The starting design was a 72-residue minibinder against the Antitoxin Xre/MbcA/ParS-like toxin-binding domain-containing protein from Burkholderiales, possibly a single domain of it. All structures and binding changes here were computational predictions rather than observations.

Target: MDSFVGLDIPVNEGLLVSEADICTALSISPQTLREEVEENRMFSVAYQNRELYPLFFSDKQFPRDELAEVCKALERLPSVGKWLFLTNPSYSLGGISPLEALKQRKFKQVLVLAYAFADL

Starting design: MTKEEEIAELKKAYDEAMKALDSASKEEAFKVQEDFLKAFLKIVAKAGGVSEELSEFFVKLHNRVVEKVKSQ

Computed backbone of the complex, before any changes:
Amino acid sequence: MDSFVGLDIPVNEGLLVSEADICTALSISPQTLREEVEENRMFSVAYQNRELYPLFFSDKQFPRDELAEVCKALERLPSVGKWLFLTNPSYSLGGISPLEALKQRKFKQVLVLAYAFADL
Amino acid sequence: MTKEEEIAELKKAYDEAMKALDSASKEEAFKVQEDFLKAFLKIVAKAGGVSEELSEFFVKLHNRVVEKVKSQ
Repeated sequence: MDSFVGLDIPVNEGLLVSEADICTALSISPQTLREEVEENRMFSVAYQNRELYPLFFSDKQFPRDELAEVCKALERLPSVGKWLFLTNPSYSLGGISPLEALKQRKFKQVLVLAYAFADL
Repeated sequence: MTKEEEIAELKKAYDEAMKALDSASKEEAFKVQEDFLKAFLKIVAKAGGVSEELSEFFVKLHNRVVEKVKSQ
């Protein structure tokens, strides 16, 4: 299994968490979590033979339906790509990340950008 | 393309991006990073995953962009 060394920091900061932790944070079962991932409403990333989940899925500042629609738009990207897209500053968004743009309710702009990235 | 060819293609894009960052403004640095992210993701998709070698290019470029942004 390949690994992205850039995940060391977010893992150490607790931004990528275990299945048990994300299920607890969302108050959902492991079965429900697997359905969300299968439907491309959520995703996991592989890190050192572990399957970890972005904690931001539990953050109420992100409209759940909007984040899910962005994840669906990114479905063709590898999971590390989805993470990098959502967390890195974007020139097209004026220097903020897609996650920050979602907090600012710029859903359409983020969705358009997500489709452009998914068209690789 | 072979894995060696994919790494070489990413290195070429990386070298061009690092050169562009030497004279970049803050806005230009974000553009360079966004364009590089697209190139990186295209190669990762072809490779079927992210190797440590490929990931090091992205981390190095990201660190350089952070330095550029903080210097302004």

The binder sat on the target through its second and third helices and the loop between them. On helix 2, Phe30 and Glu34 met the target's Pro89–Gly95 loop, while Leu37 and Leu41 covered a largely nonpolar patch including Leu77, Leu84 and Phe117. Loop residue Val50 and helix 3 lay against the target's N-terminal Phe4 and Val5.

The first trial combined p.Leu41Thr and p.Val59Met. Leu41, on helix 2, had rested against target Leu77 and Gly81, and Val59, on helix 3, against Phe4. The pair was a probable impairment, and a large one. No reliable bound arrangement emerged. Short, polar threonine may have covered the patch poorly, but the two effects could not be separated.

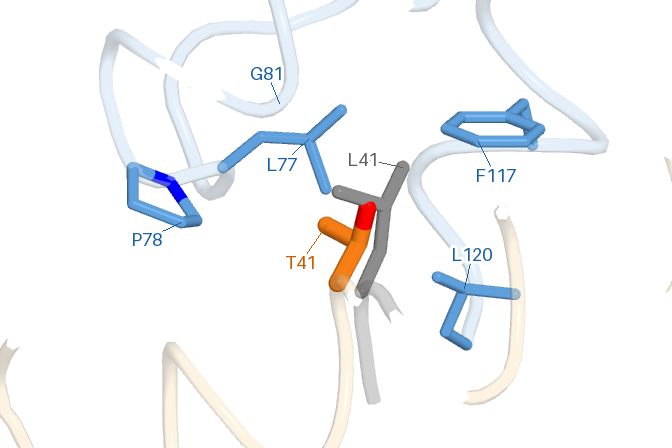
Close-up of p.Leu41Thr near target Leu77, Gly81 and Phe117, with the old side chain gray, the new one orange and target residues blue. Only one of the repeated predictions is pictured each time, with dashes for its possible hydrogen bonds; a bond that most other predictions lack is treated as absent in the text.

The second trial, p.Glu52Gln, altered a helix 3 residue that touched target Val5. The variant was predicted to bind much like the reference (the best design so far), which stayed in place. Gln52 kept the contact, suggesting that the charge mattered little.

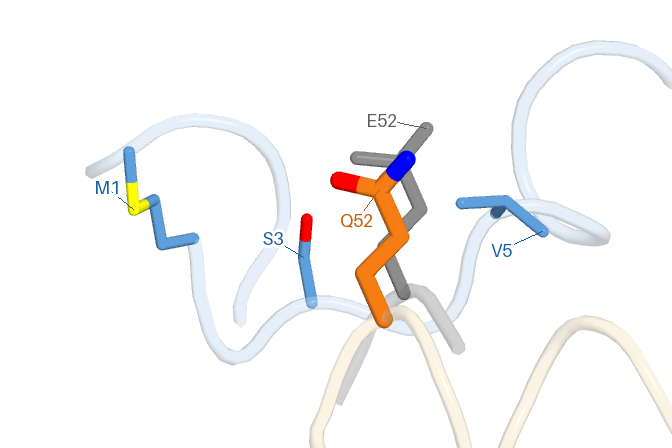
Position 52 with p.Glu52Gln, beside target Met1, Ser3 and Val5.

Next came p.Phe58Trp on helix 3, where phenylalanine had lain against target Phe4 and Leu84. It seemed to help predicted binding and became the reference. Trp58 kept both partners and reached Asn88, so the larger indole ring probably filled the site better. Binder Ser55 also gained a hydrogen bond to the backbone of target Ser3, while Val59 left Phe4.

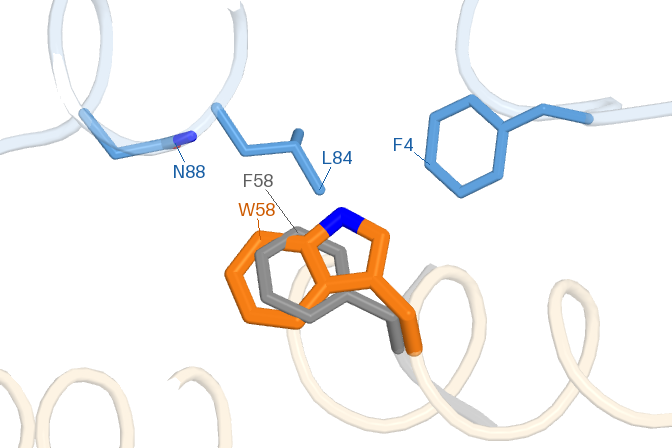
The p.Phe58Trp change among target Phe4, Leu84 and Asn88.

In p.Gln33Tyr, the residue replaced was a helix 2 glutamine that only grazed target Asn88 and Pro89. The prediction was a severe impairment, and the change was dropped. Tyr33 pressed against Asn88 and hydrogen-bonded to it, but binder Trp58 lost its own contact there. A bulky ring may have crowded this spot.

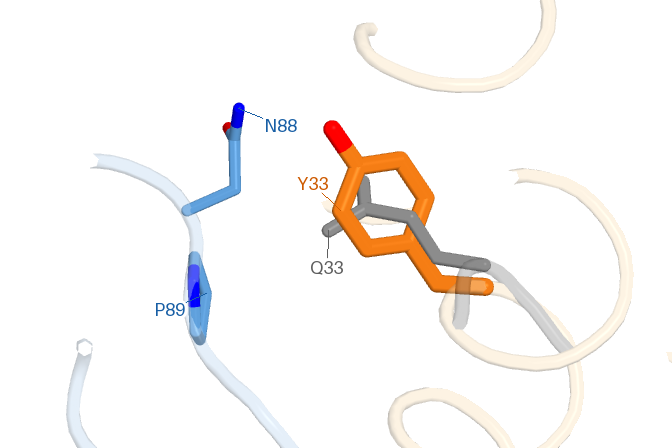
View of p.Gln33Tyr with target Asn88 and Pro89.

The change p.Glu27Gln involved a helix 2 residue at the fringe of target Tyr91. Modelled binding was about as tight as the reference's, and glutamate stayed. Gln27 merely brushed Tyr91 and Gly94, probably too lightly for its charge to matter.

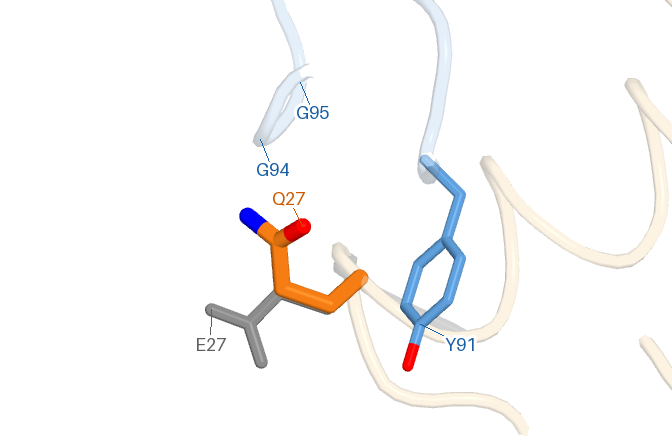
Close-up of p.Glu27Gln near target Tyr91, Gly94 and Gly95.

For p.Val59Leu, the reference's valine sat against target Val5. The change looked binding-neutral in the prediction and was not adopted. Leu59 still touched Val5, and binder Trp58 joined it, but Phe40, Val50 and Glu52 lost contacts with the target's N-terminal stretch. Gains and losses may have cancelled.

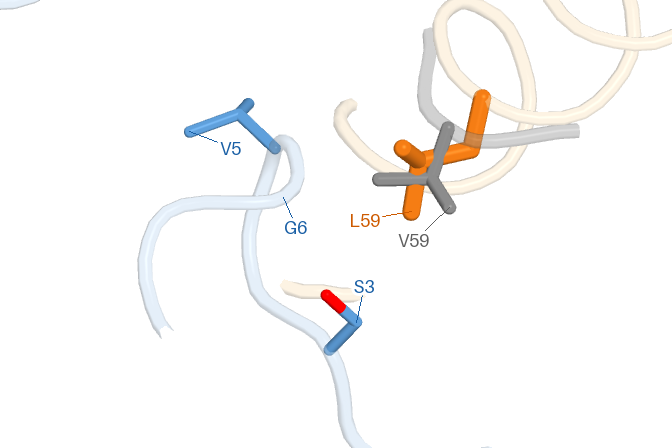
Position 59 with p.Val59Leu, beside target Ser3, Val5 and Gly6.

The following trial was p.Glu34Pro. Glu34, on helix 2, had hydrogen-bonded to target Ser90 and Ser92 and to the backbone of Tyr91 and Ser92. A major impairment was predicted, and the reference stood. The binder could not be placed with confidence. Proline cannot make those bonds and tends to kink a helix, and either could have been responsible.

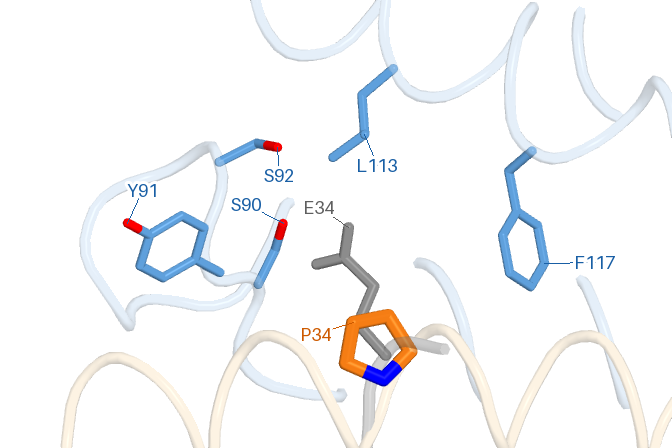
The p.Glu34Pro change near target Ser90, Tyr91, Ser92 and Phe117.

With p.Phe30Tyr, a hydroxyl was added to the helix 2 ring lying on target Pro89, Tyr91 and Gly95. This variant was predicted to bind more tightly and became the reference. Tyr30 had the same partners, while binder Phe40 lost target Phe4 and Leu41 lost Phe117, so the contacts did not explain the gain.

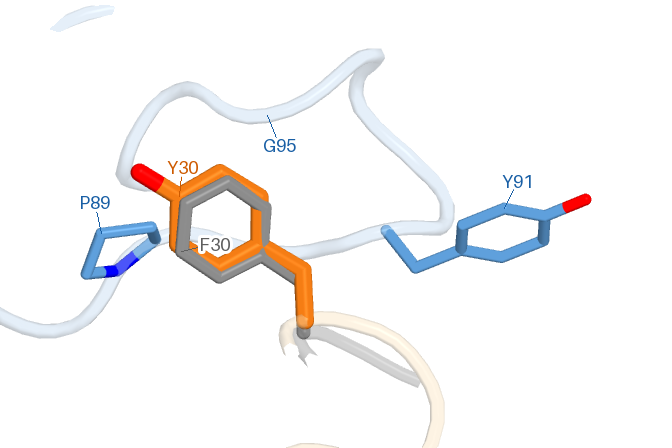
View of p.Phe30Tyr with target Pro89, Tyr91 and Gly95.

Then p.Leu41Lys replaced the leucine nestled against target Leu77, Gly81 and Leu120. It appeared to hurt predicted binding badly and was discarded. No dependable pose was found, plausibly because burying a charge in a nonpolar patch is costly.

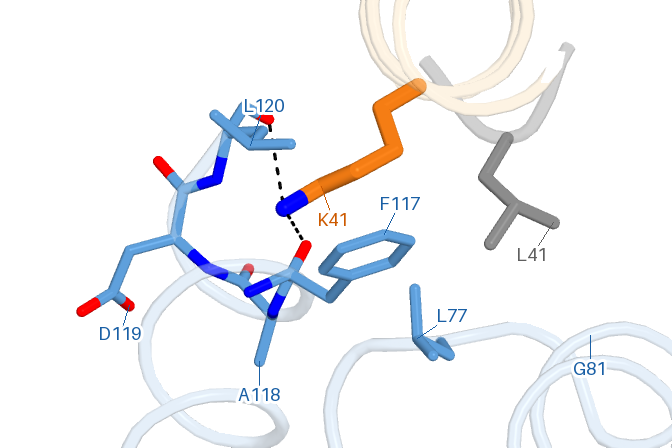
Close-up of p.Leu41Lys among target Leu77, Gly81, Phe117 and Leu120.

The change p.Val66Glu fell on a helix 3 residue with no consistent target contact. It was a probable wash and was not kept. Glu66 also stayed clear of the target, which likely explained the tolerance, although binder Leu41 regained target Phe117.

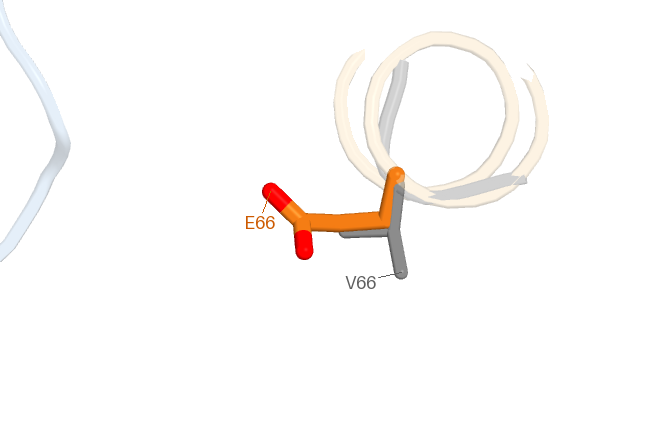
Position 66 with p.Val66Glu, with no target residue close enough to draw.

Position 33 came up again with p.Gln33Phe, the glutamine still just skimming target Asn88 and Pro89. The variant was expected to bind more loosely and was set aside. Phe33 leaned on Asn88, and binder Glu34 and Leu41 gained contacts, but Val50 lost its backbone hydrogen bonds to target Asp2 and Ser3, and Glu52 left Val5. As with tyrosine, the ring may have disturbed the binder's seating.

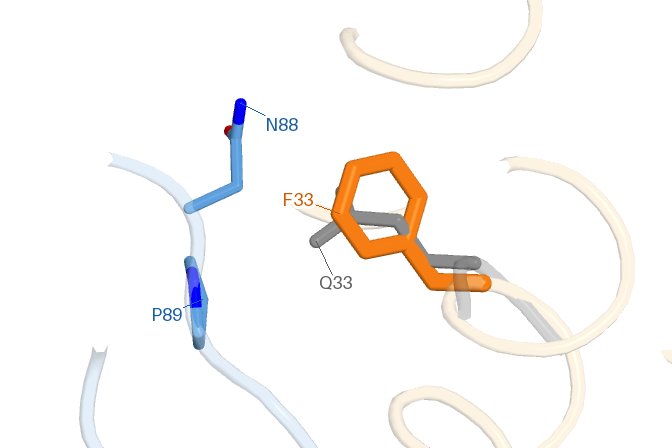
The p.Gln33Phe change beside target Asn88 and Pro89.

The next trial paired p.Glu9Leu with p.Val59Leu. Glu9, on helix 1, had no lasting contact with the target, and Val59 touched Val5. Together they seemed to help computed binding and formed the new reference. Leu9 remained off the interface, while Leu59 spanned target Val5 and Gly6. Binder Leu41 regained Phe117, though Val50 lost its backbone bonds and Glu52 lost Val5. Leu59 may have fitted better, or helix-favoring Leu9 may have steadied the fold. Neither could take the credit, as p.Val59Leu had been neutral on an earlier reference and p.Glu9Leu was not tried alone.

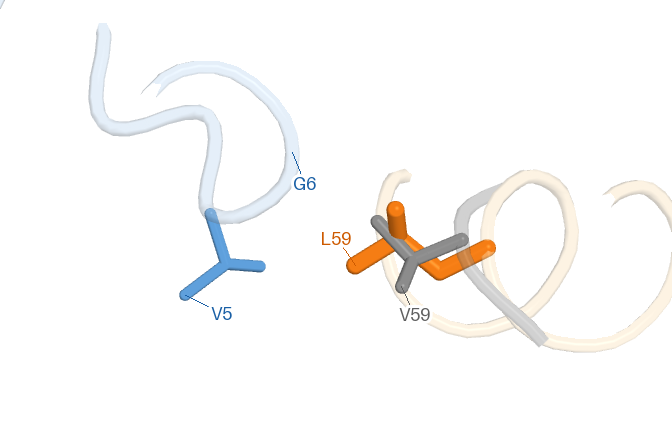
View of p.Val59Leu with target Val5 and Gly6.

In p.Glu56Leu, the helix 3 glutamate had made no stable contact with the target. The result was a probable impairment, so glutamate stayed. Leu56 reached target Val5, and binder Phe40, Glu52 and Ser55 gained contacts with Phe4 or Val5. These added contacts did not account for the decline.

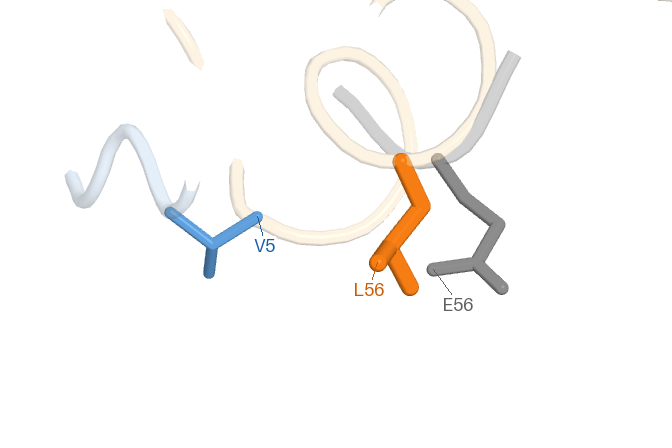
Close-up of p.Glu56Leu near target Val5.

Another trial combined p.Gln33Phe and p.Ser51Thr. Gln33 lightly touched target Asn88 and Pro89, and Ser51, in the binder's loop, had no regular partner. Predicted binding was much looser, and neither change was kept. Phe33 settled on Asn88, Thr51 stayed off the target, and binder Trp58 and Leu59 lost Asn88 and Gly6, respectively. Crowding by the ring was plausible, though this trial could not apportion the loss.

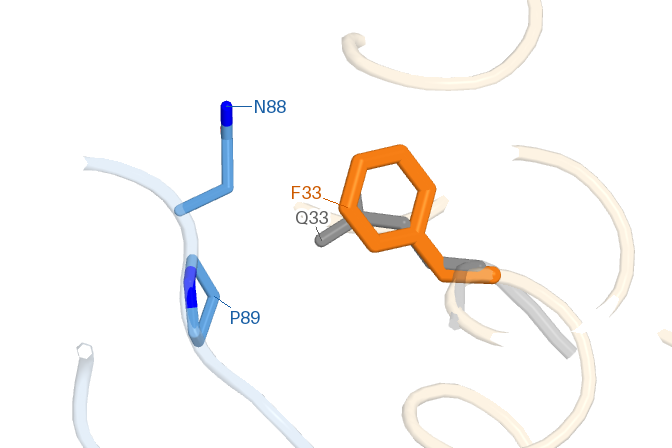
Position 33 with p.Gln33Phe, beside target Asn88 and Pro89.

Then p.Gln33Phe was made alone on the same reference, again removing the glutamine's faint contact with target Asn88 and Pro89. It seemed to hurt modelled binding greatly and was dropped. Phe33 met Asn88 and binder Glu34 gained packing with Tyr91, but Leu59 again lost Gly6. The ring was thus enough for a large predicted loss without Thr51, perhaps by shifting the binder.

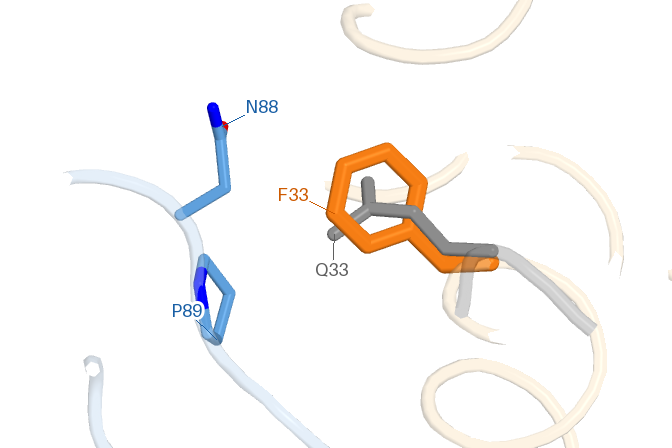
The p.Gln33Phe change with target Asn88 and Pro89.

The change p.Trp58Tyr replaced the indole resting on target Leu84 and Asn88. It was a probable impairment of large size, and tryptophan stayed. Tyr58 kept Leu84 and traded packing on Asn88 for a hydrogen bond, while binder Val50 gained target Val80. That bond apparently could not replace the broader ring surface.

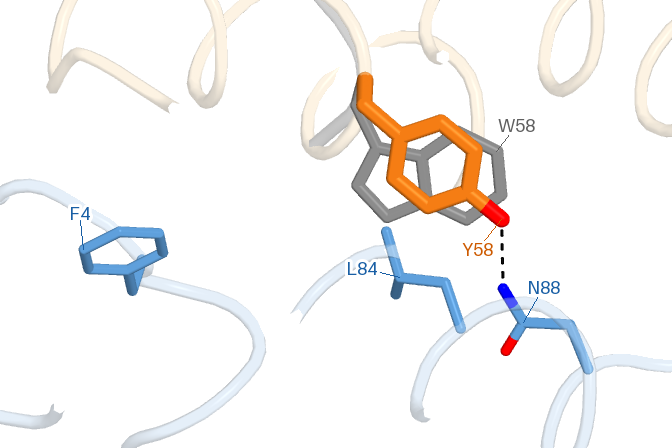
View of p.Trp58Tyr among target Phe4, Leu84 and Asn88.

The pair p.Ala45Val and p.Trp58Phe followed. Ala45, on helix 2, just reached target Leu120, and Trp58 lay on Leu84 and Asn88. The variant was predicted to bind far more loosely and was not adopted. Val45 skimmed Arg76, Leu77 and Pro78, and Phe58 kept only Leu84, although binder His62 hydrogen-bonded to Asn88 and Glu52 regained Val5. The loss fitted the earlier preference for tryptophan, but Val45 may have contributed.

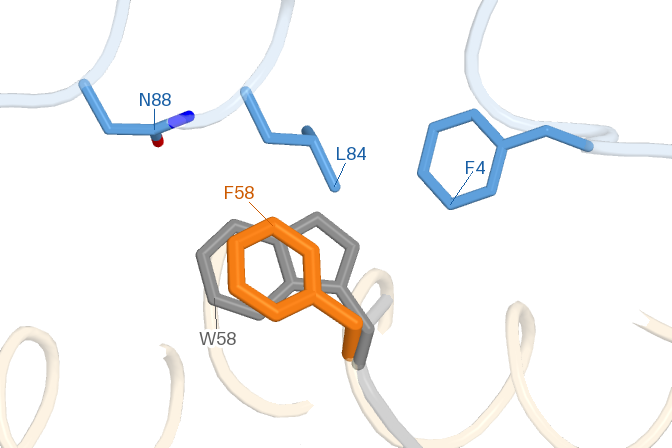
Close-up of p.Trp58Phe near target Phe4, Leu84 and Asn88.

With p.Tyr30Gln, the ring lying on target Pro89, Tyr91 and Gly95 was removed. The change appeared neutral for predicted binding, and tyrosine was retained. Gln30 only brushed those residues, while binder Val50 regained its backbone bond to target Ser3 and Glu52 returned to Val5. Those gains may have compensated, or this site may suit a polar-tipped side chain, with or without a ring.

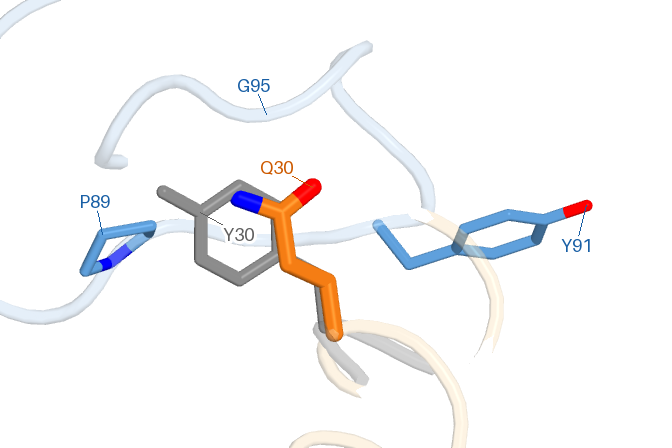
Position 30 with p.Tyr30Gln, beside target Pro89, Tyr91 and Gly95.

The best design overall carried p.Glu9Leu, p.Phe30Tyr, p.Phe58Trp and p.Val59Leu. It was predicted to bind far better than the starting design, with a confidently modelled interface.

Final design: MTKEEEIALLKKAYDEAMKALDSASKEEAYKVQEDFLKAFLKIVAKAGGVSEELSEFWLKLHNRVVEKVKSQ

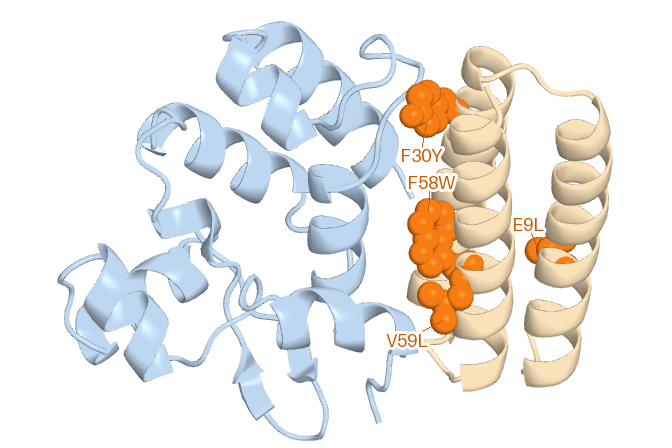
The whole final complex, with the target pale blue, the binder pale orange and side chains that differ from the start as orange spheres.

For this target, the predictions favored a nonpolar core with a polar anchor beside it. Binder Leu41 covered target Leu77, Gly81 and Phe117, flanked by Leu37, Phe40 and Val44, which were not varied. Position 58 did best with tryptophan spanning target Leu84 and Asn88, and Glu34 supplied the hydrogen bonds to the Ser90–Ser92 loop. At position 30, tyrosine outperformed phenylalanine, and glutamine did about as well as tyrosine. Binder Val50, Ser55 and Leu59 held the target's Phe4–Gly6 stretch, with Leu59 favored only in company with Leu9. Positions 27, 52 and 66 tolerated the charge changes tried.

The predictions argued against lysine or, less certainly, threonine at 41, and against proline at 34, aromatic rings at 33, smaller rings at 58 and leucine at 56. An extra contact or hydrogen bond was not in itself a sign of better predicted binding.